Let's begin with an arginine. It sits on a helix of our target, an anti-sigma factor antagonist from an Acidobacteriota bacterium, and our 66-residue minibinder meets it with a salt bridge, a hydrogen bond and an aromatic ring. Every structure and binding outcome here is computed, not measured.

Here is the target: MRPRRPWPAWPRDCGVSRGACMSERTLESVSAKPASFFRERNVEGVIVLSVERGLKGQGEASLKERLDELVRQGHLQVLVDLANLPYMDSTDLGRLIRCHISVRQAGGRVRLCNLSEKVRTLMKMTRLDTVLELYTTEEEALASIRA

And here is the starting binder: PSEEMREAIRFLRGLVEHEFADELSEEERRELRRALRRLERAPSEEGIFEAFIKLIEFLARFERRQ

In silico complex, binder last:
Amino acid sequence: MRPRRPWPAWPRDCGVSRGACMSERTLESVSAKPASFFRERNVEGVIVLSVERGLKGQGEASLKERLDELVRQGHLQVLVDLANLPYMDSTDLGRLIRCHISVRQAGGRVRLCNLSEKVRTLMKMTRLDTVLELYTTEEEALASIRA
Amino acid sequence: PSEEMREAIRFLRGLVEHEFADELSEEERRELRRALRRLERAPSEEGIFEAFIKLIEFLARFERRQ
Repeated sequence: MRPRRPWPAWPRDCGVSRGACMSERTLESVSAKPASFFRERNVEGVIVLSVERGLKGQGEASLKERLDELVRQGHLQVLVDLANLPYMDSTDLGRLIRCHISVRQAGGRVRLCNLSEKVRTLMKMTRLDTVLELYTTEEEALASIRA
Repeated sequence: PSEEMREAIRFLRGLVEHEFADELSEEERRELRRALRRLERAPSEEGIFEAFIKLIEFLARFERRQ
């Protein structure tokens, strides 16, 4: 598979060659590309990025770079799934803060879900839970977008 | 002061001195360092929150200048 070459870049292509990646509206998380830094789904117009290898990636693995690209493509509602990030250091937090500011300035909204108890406690102590848009589950975050 | 508060202050120090060192002006860094010194001597939840919000405000200014 590519890269270096793997499969196509970050699923703009959606894997249409198989029909397993059907429409953009209701695709399940079927991107089975191993070694991906993010697993991306489109759920009724909301892009959901599940973090697979943490938040410290650079270049094509950078969360900020991907979010900026999605916003440029018109995807203004993005949800980041942090289920695989059980704790966070200052580098991780700094990168989330950068993403939040950049996307908001471009007219989009980034929501976070599936925070571990340790990460949630950090957000409460810093009161970043009043600045960042945090949700317990993916479903709750999606519901807030549809309201 | 709880262990959670100490951890939050350490996070703030890392953000100011390392992660955003290049995005903060000399004056902004000085202001945040002053807040950090106060928090390290006498931690408080209100002070932690105020310092993080100020950091966010400074970073928003940097983004506008890009």

That arginine is the target's R98. The binder's first helix runs past it and covers target S90 and L122, while the third helix reaches from target M125 to Q105. We compare each trial with the parent sequence, meaning the best design so far.

## Trial 1: E19Q

All told, the E19Q variant is predicted to bind more weakly. In the first helix, glutamine keeps the hydrogen bond to target T91, but its backbone no longer bonds to R98. Binder E7 also loses its salt bridge to target K118. Either loss could matter, and we keep glutamate.

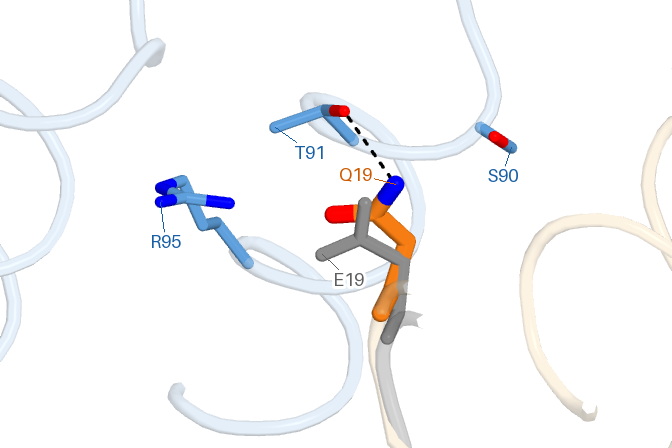
E19Q beside target S90, T91 and R95, with the old side chain gray, the new one orange and target residues blue. Only one of the repeated predictions is pictured each time, with dashes for its possible hydrogen bonds; the description keeps to bonds found in a majority of the models.

## Trial 2: F49D and R64Q

When F49D and R64Q are introduced, the modelled complex is weaker. These third-helix positions still lie against target R127 and graze Q105, respectively, but aspartate gains no salt bridge. Elsewhere, binder E7 and E45 let go of target K118 and M125.

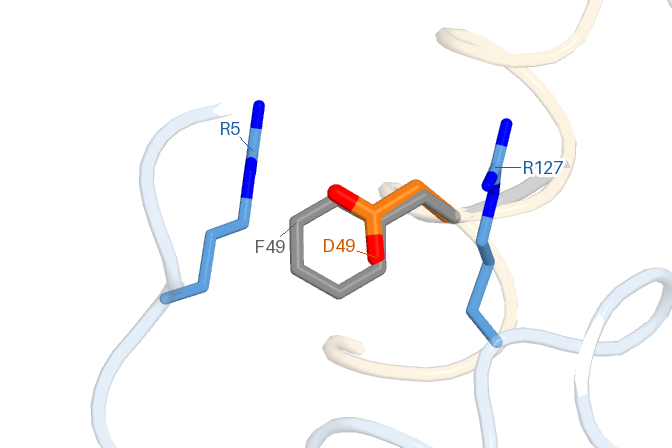
F49D near target R5 and R127, with the old binder laid onto the new pose.

## Trial 3: F11Y and E19D

The complex with the F11Y, E19D variant is predicted to be far looser than with the parent sequence. No reliable pose emerges. Binder F11 had nestled among target M88, D89, S90, L93 and L122, where a hydroxyl may fit poorly, and the shorter aspartate might fall short of T91.

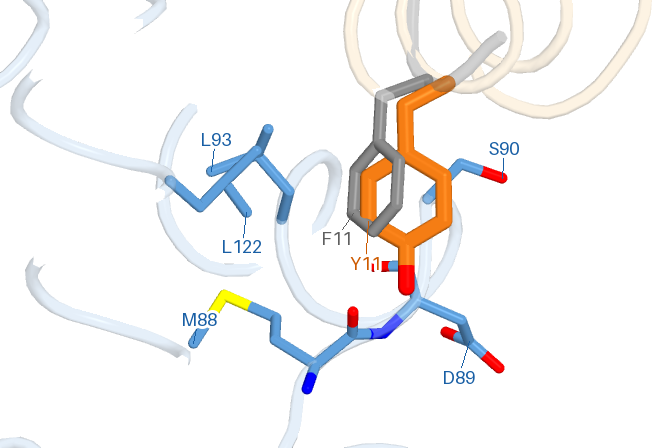
F11Y placed on the earlier pose, among target M88, D89, S90, L93 and L122.

## Trial 4: F49V and E63H

If we engineer in F49V and E63H, the target is expected to find this binder a looser partner. Valine still meets target R127, and histidine adds Q105 to the existing I101 contact. However, binder E19 leaves target S90, and binder A60 loses its backbone hydrogen bond to Q105, perhaps outweighing that gain.

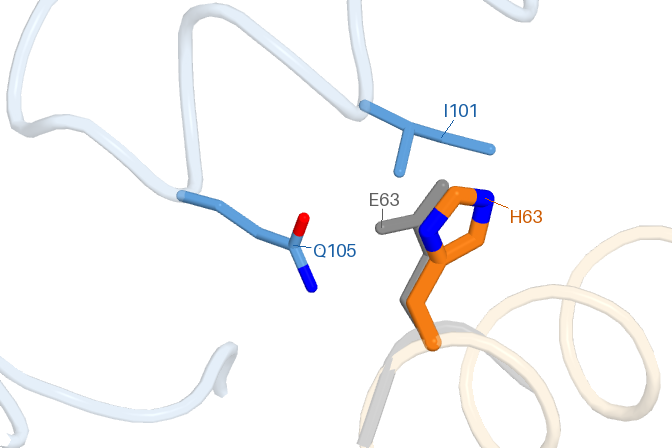
E63H beside target I101 and Q105, with the old binder laid onto the new pose.

## Trial 5: E19R, F20H and E23K

When E19R, F20H and E23K enter the parent sequence, predicted binding is greatly weakened. All three original residues engaged target R98. Turning two acids into bases beside an arginine plausibly causes repulsion, though we have no trustworthy pose to check.

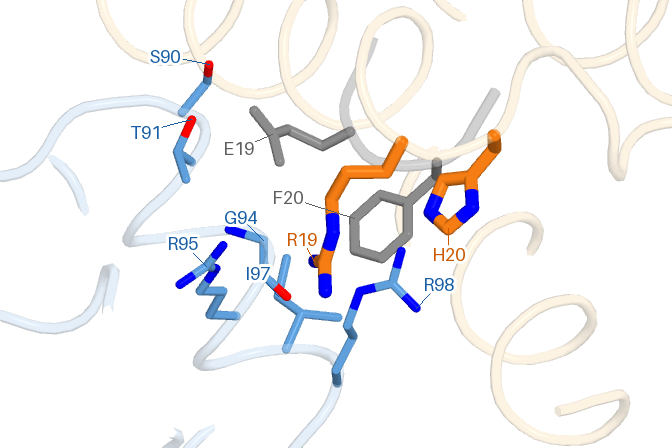
E19R and F20H placed on the earlier pose, near target T91, I97 and R98.

## Trial 6: E7Q and E19K

Overall, the E7Q, E19K variant is computed to bind far more weakly, and its placement is uncertain. Glutamine removes the charge that paired with target K118, while lysine would bring positive charge near R98. Either could be responsible.

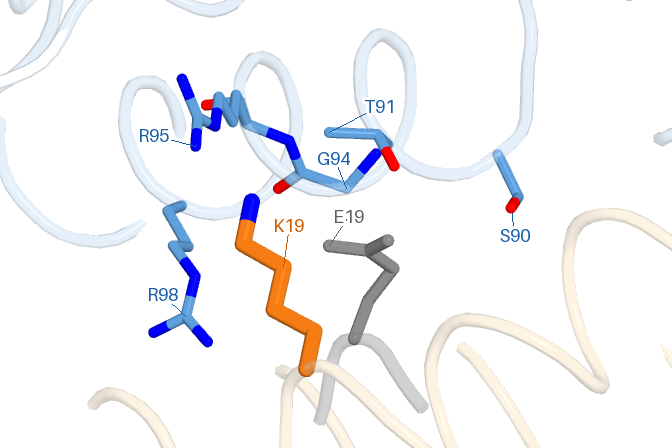
E19K placed on the earlier pose, near target S90, T91 and R98.

## Trial 7: F11Q, E19A and I53Y

With F11Q, E19A and I53Y, the predicted complex is much weaker. Lacking a dependable structure, we can only reason from chemistry. Glutamine puts a polar group by target L93 and L122, alanine's side chain cannot bond to T91, and tyrosine adds bulk where isoleucine just brushed V131.

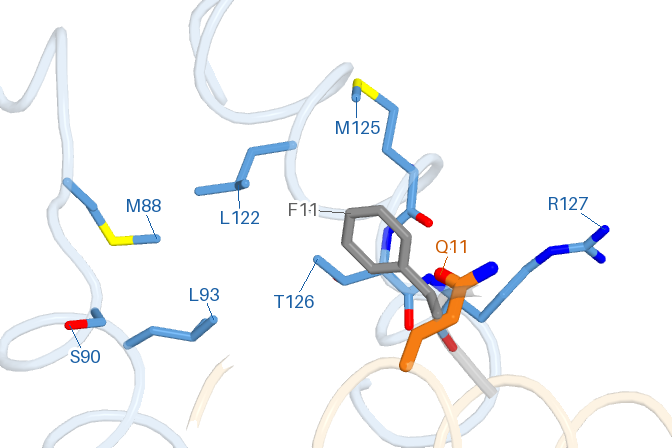
F11Q with target M88, S90, L93, L122 and M125.

## Trial 8: E7D, F11Y and A60D

The complex with the E7D, F11Y, A60D variant is modelled as far less tight, with no convincing arrangement. The original residues met target K118, the patch around L93, and Q105, respectively. F11Y has now appeared in two large setbacks, but never alone, so it is only a suspect.

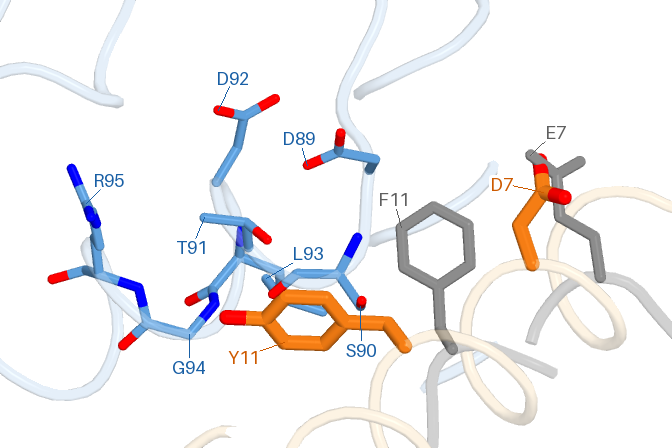
F11Y and E7D placed on the earlier pose, with target D89 through R95.

## Trial 9: E23T and E63L

Build in E23T and E63L, and the target is predicted to find a looser partner. Threonine cannot keep the salt bridge to target R98. Leucine might suit target I101, where glutamate rested, but the pose is too uncertain to say. Our parent sequence is still the starting design.

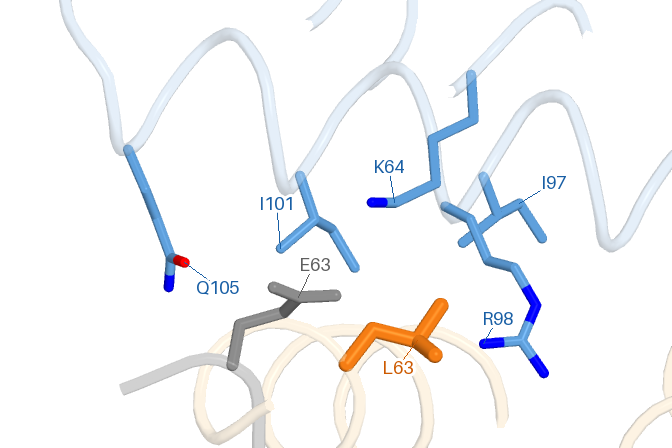
E63L placed on the earlier pose, near target R98, I101 and Q105.

## Trial 10: E7Y, E19Q and F49Q

When E7Y, E19Q and F49Q enter the parent sequence, predicted binding improves. Tyrosine trades the salt bridge with target K118 for packing against K118 and L122, plus a hydrogen bond to the M88 backbone. Binder Q49 stays against target R127 and bonds to the M125 backbone, which phenylalanine's ring cannot do. Binder Q19 keeps the bonds to target T91 and R98.

Along the third helix, I56 gains target L128, while L59 and A60 lose their links to target I101 and Q105. Remember that E19Q alone was unfavorable, so its companions probably supply the gain. We carry all three forward.

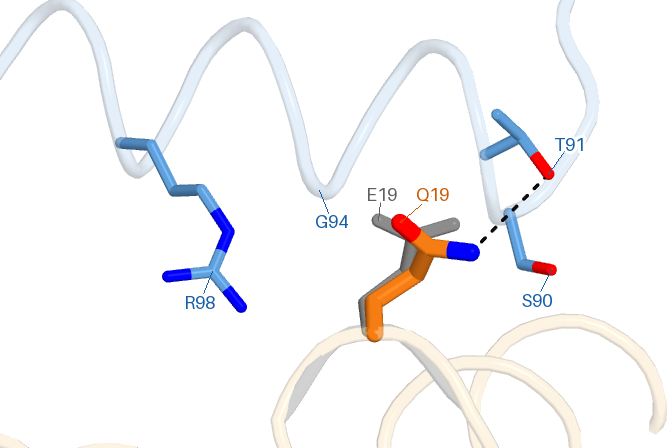
E19Q beside target S90, T91, G94 and R98, with the old binder laid onto the new pose.

## Trial 11: L15I

All told, the L15I variant is predicted to bind far more weakly. Leucine, in the first helix, rested on target S90, whereas isoleucine finds no lasting contact. The binder shifts, gaining contacts with target R104 and Q105, but its Q19 loses target T91 and R98. Branching closer to the backbone may disturb how this helix sits, and we keep leucine.

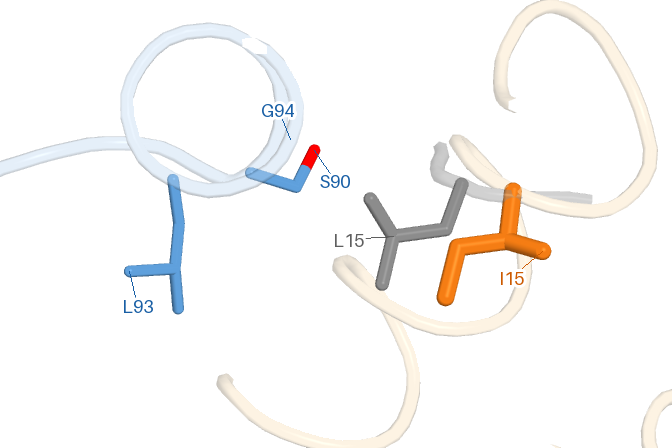
L15I beside target S90, L93 and G94.

## Trial 12: E45V and I53M

When E45V and I53M are introduced, the modelled complex is tighter. Both sit in the third helix. Valine keeps the contact with target M125, offering it a nonpolar neighbor in place of an acid. Flexible methionine lies against target R127, whereas isoleucine touched target W7. We cannot divide the credit, and both join the parent sequence.

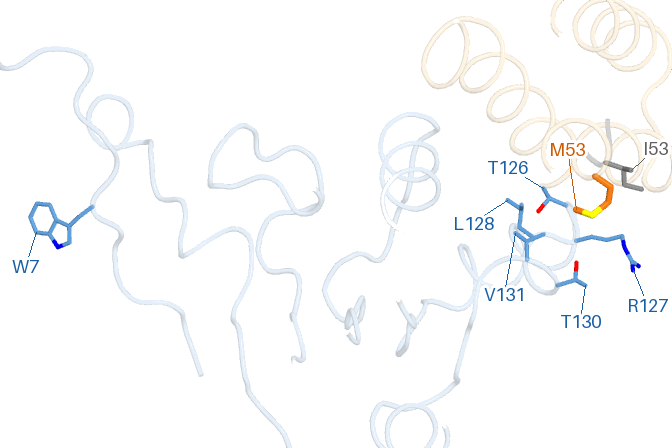
I53M among target W7, R127, L128 and V131.

## Trial 13: E4M and L15R

The complex with the E4M, L15R variant is expected to be much looser, and no clear pose appears. Binder E4 had rested on target T121, while L15 skimmed target S90, L93, G94 and I97. A long, charged arginine probably suits that uncharged surface badly, although E4M may contribute.

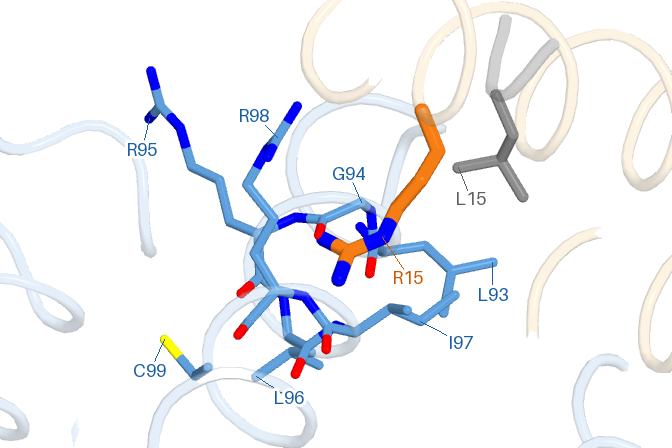
L15R placed on the earlier pose, beside target L93 through C99.

## Trial 14: F11L

If F11L is engineered in, the target is predicted to find this binder a tighter partner. Leucine gives up target M88 but retains D89, S90, L93 and L122. Meanwhile, binder L15 and Q19 settle against target S90, and I56 reaches target I97. Perhaps a smaller hydrophobic side chain lets both helices seat better. This mutation earns the credit alone, and we keep it.

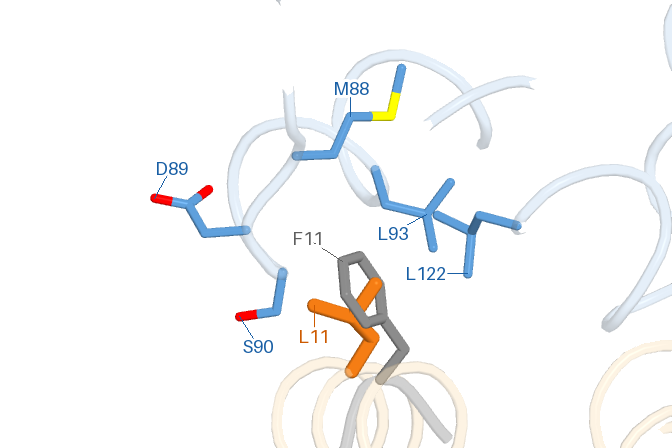
F11L among target M88, D89, S90, L93 and L122.

## Trial 15: E4Y and Y7P

When E4Y and Y7P enter the parent sequence, computed binding is weakened. The new tyrosine extends beyond target T121 to K118, L122 and M125. Proline, however, loses the old tyrosine's packing and its bond to target M88, and may also distort the first helix.

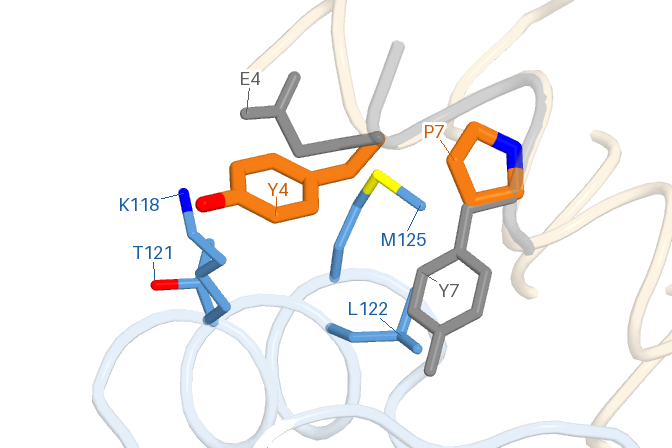
E4Y and Y7P near target K118, T121, L122 and M125, with the old binder laid onto the new pose.

## Trial 16: Q19E and F52Y

On balance, the Q19E, F52Y variant is predicted to bind about as well as the parent sequence. Glutamate reproduces glutamine's contacts, and tyrosine, in the third helix, keeps target T126 and L128 while losing L93. Both may be tolerated, or their effects may cancel. Neither is kept.

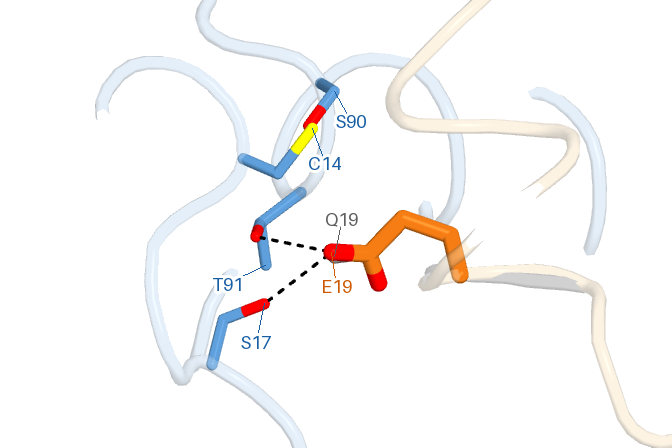
Q19E near target C14, S17, S90 and T91, with the old binder laid onto the new pose.

## Trial 17: L11V and F52A

With L11V and F52A, the predicted complex is about as tight as before. Valine preserves leucine's contacts, while alanine holds target T126 but loses L93 and L128. Elsewhere, binder A8 gains target M125 and Q49 loses its bond there, among other exchanges. The contacts don't really explain why losing a whole ring costs so little, and the parent sequence stands.

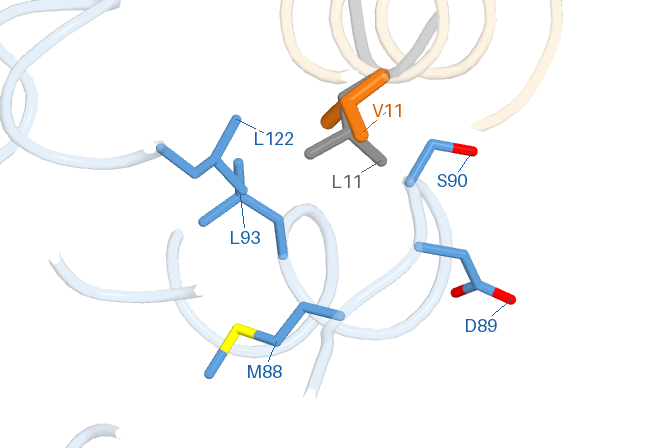
L11V among target D89, S90, L93 and L122, with the old binder laid onto the new pose.

## What this target wants

Our best design, then, comes from trial 14. It carries E7Y, F11L, E19Q, E45V, F49Q and I53M, and is predicted to bind far better than the start, with a confidently modelled interface.

Here is its sequence: PSEEMRYAIRLLRGLVEHQFADELSEEERRELRRALRRLERAPSVEGIQEAFMKLIEFLARFERRQ

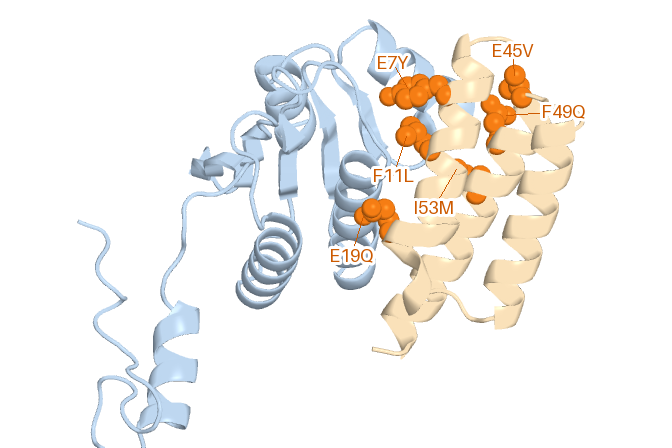
The final complex, with the target pale blue, the binder pale orange and the mutated side chains as orange spheres.

So what should you take away? On the binder's first helix, the predictions favor leucine over phenylalanine at 11, against target L93 and L122, and leucine over isoleucine at 15. They accommodate glutamine or glutamate at 19, depending on context, for bonding to target T91. Binder F20 and E23 remain around R98, the arginine we began with.

With credit shared among grouped mutations, the predictions also favor side chains that bond to the target's backbone: tyrosine at 7 and glutamine at 49. The same goes for nonpolar valine at 45 and methionine at 53, along target M125 to V131. Binder I56, L59 and E63 extend the interface over target I97 and I101, while position 52 appears tolerant.

Finally, the predictions steer us away from positive charge near target R98, polar replacements at binder position 11, and proline at 7. Each of those warnings comes from combined mutations, so treat it as an inference.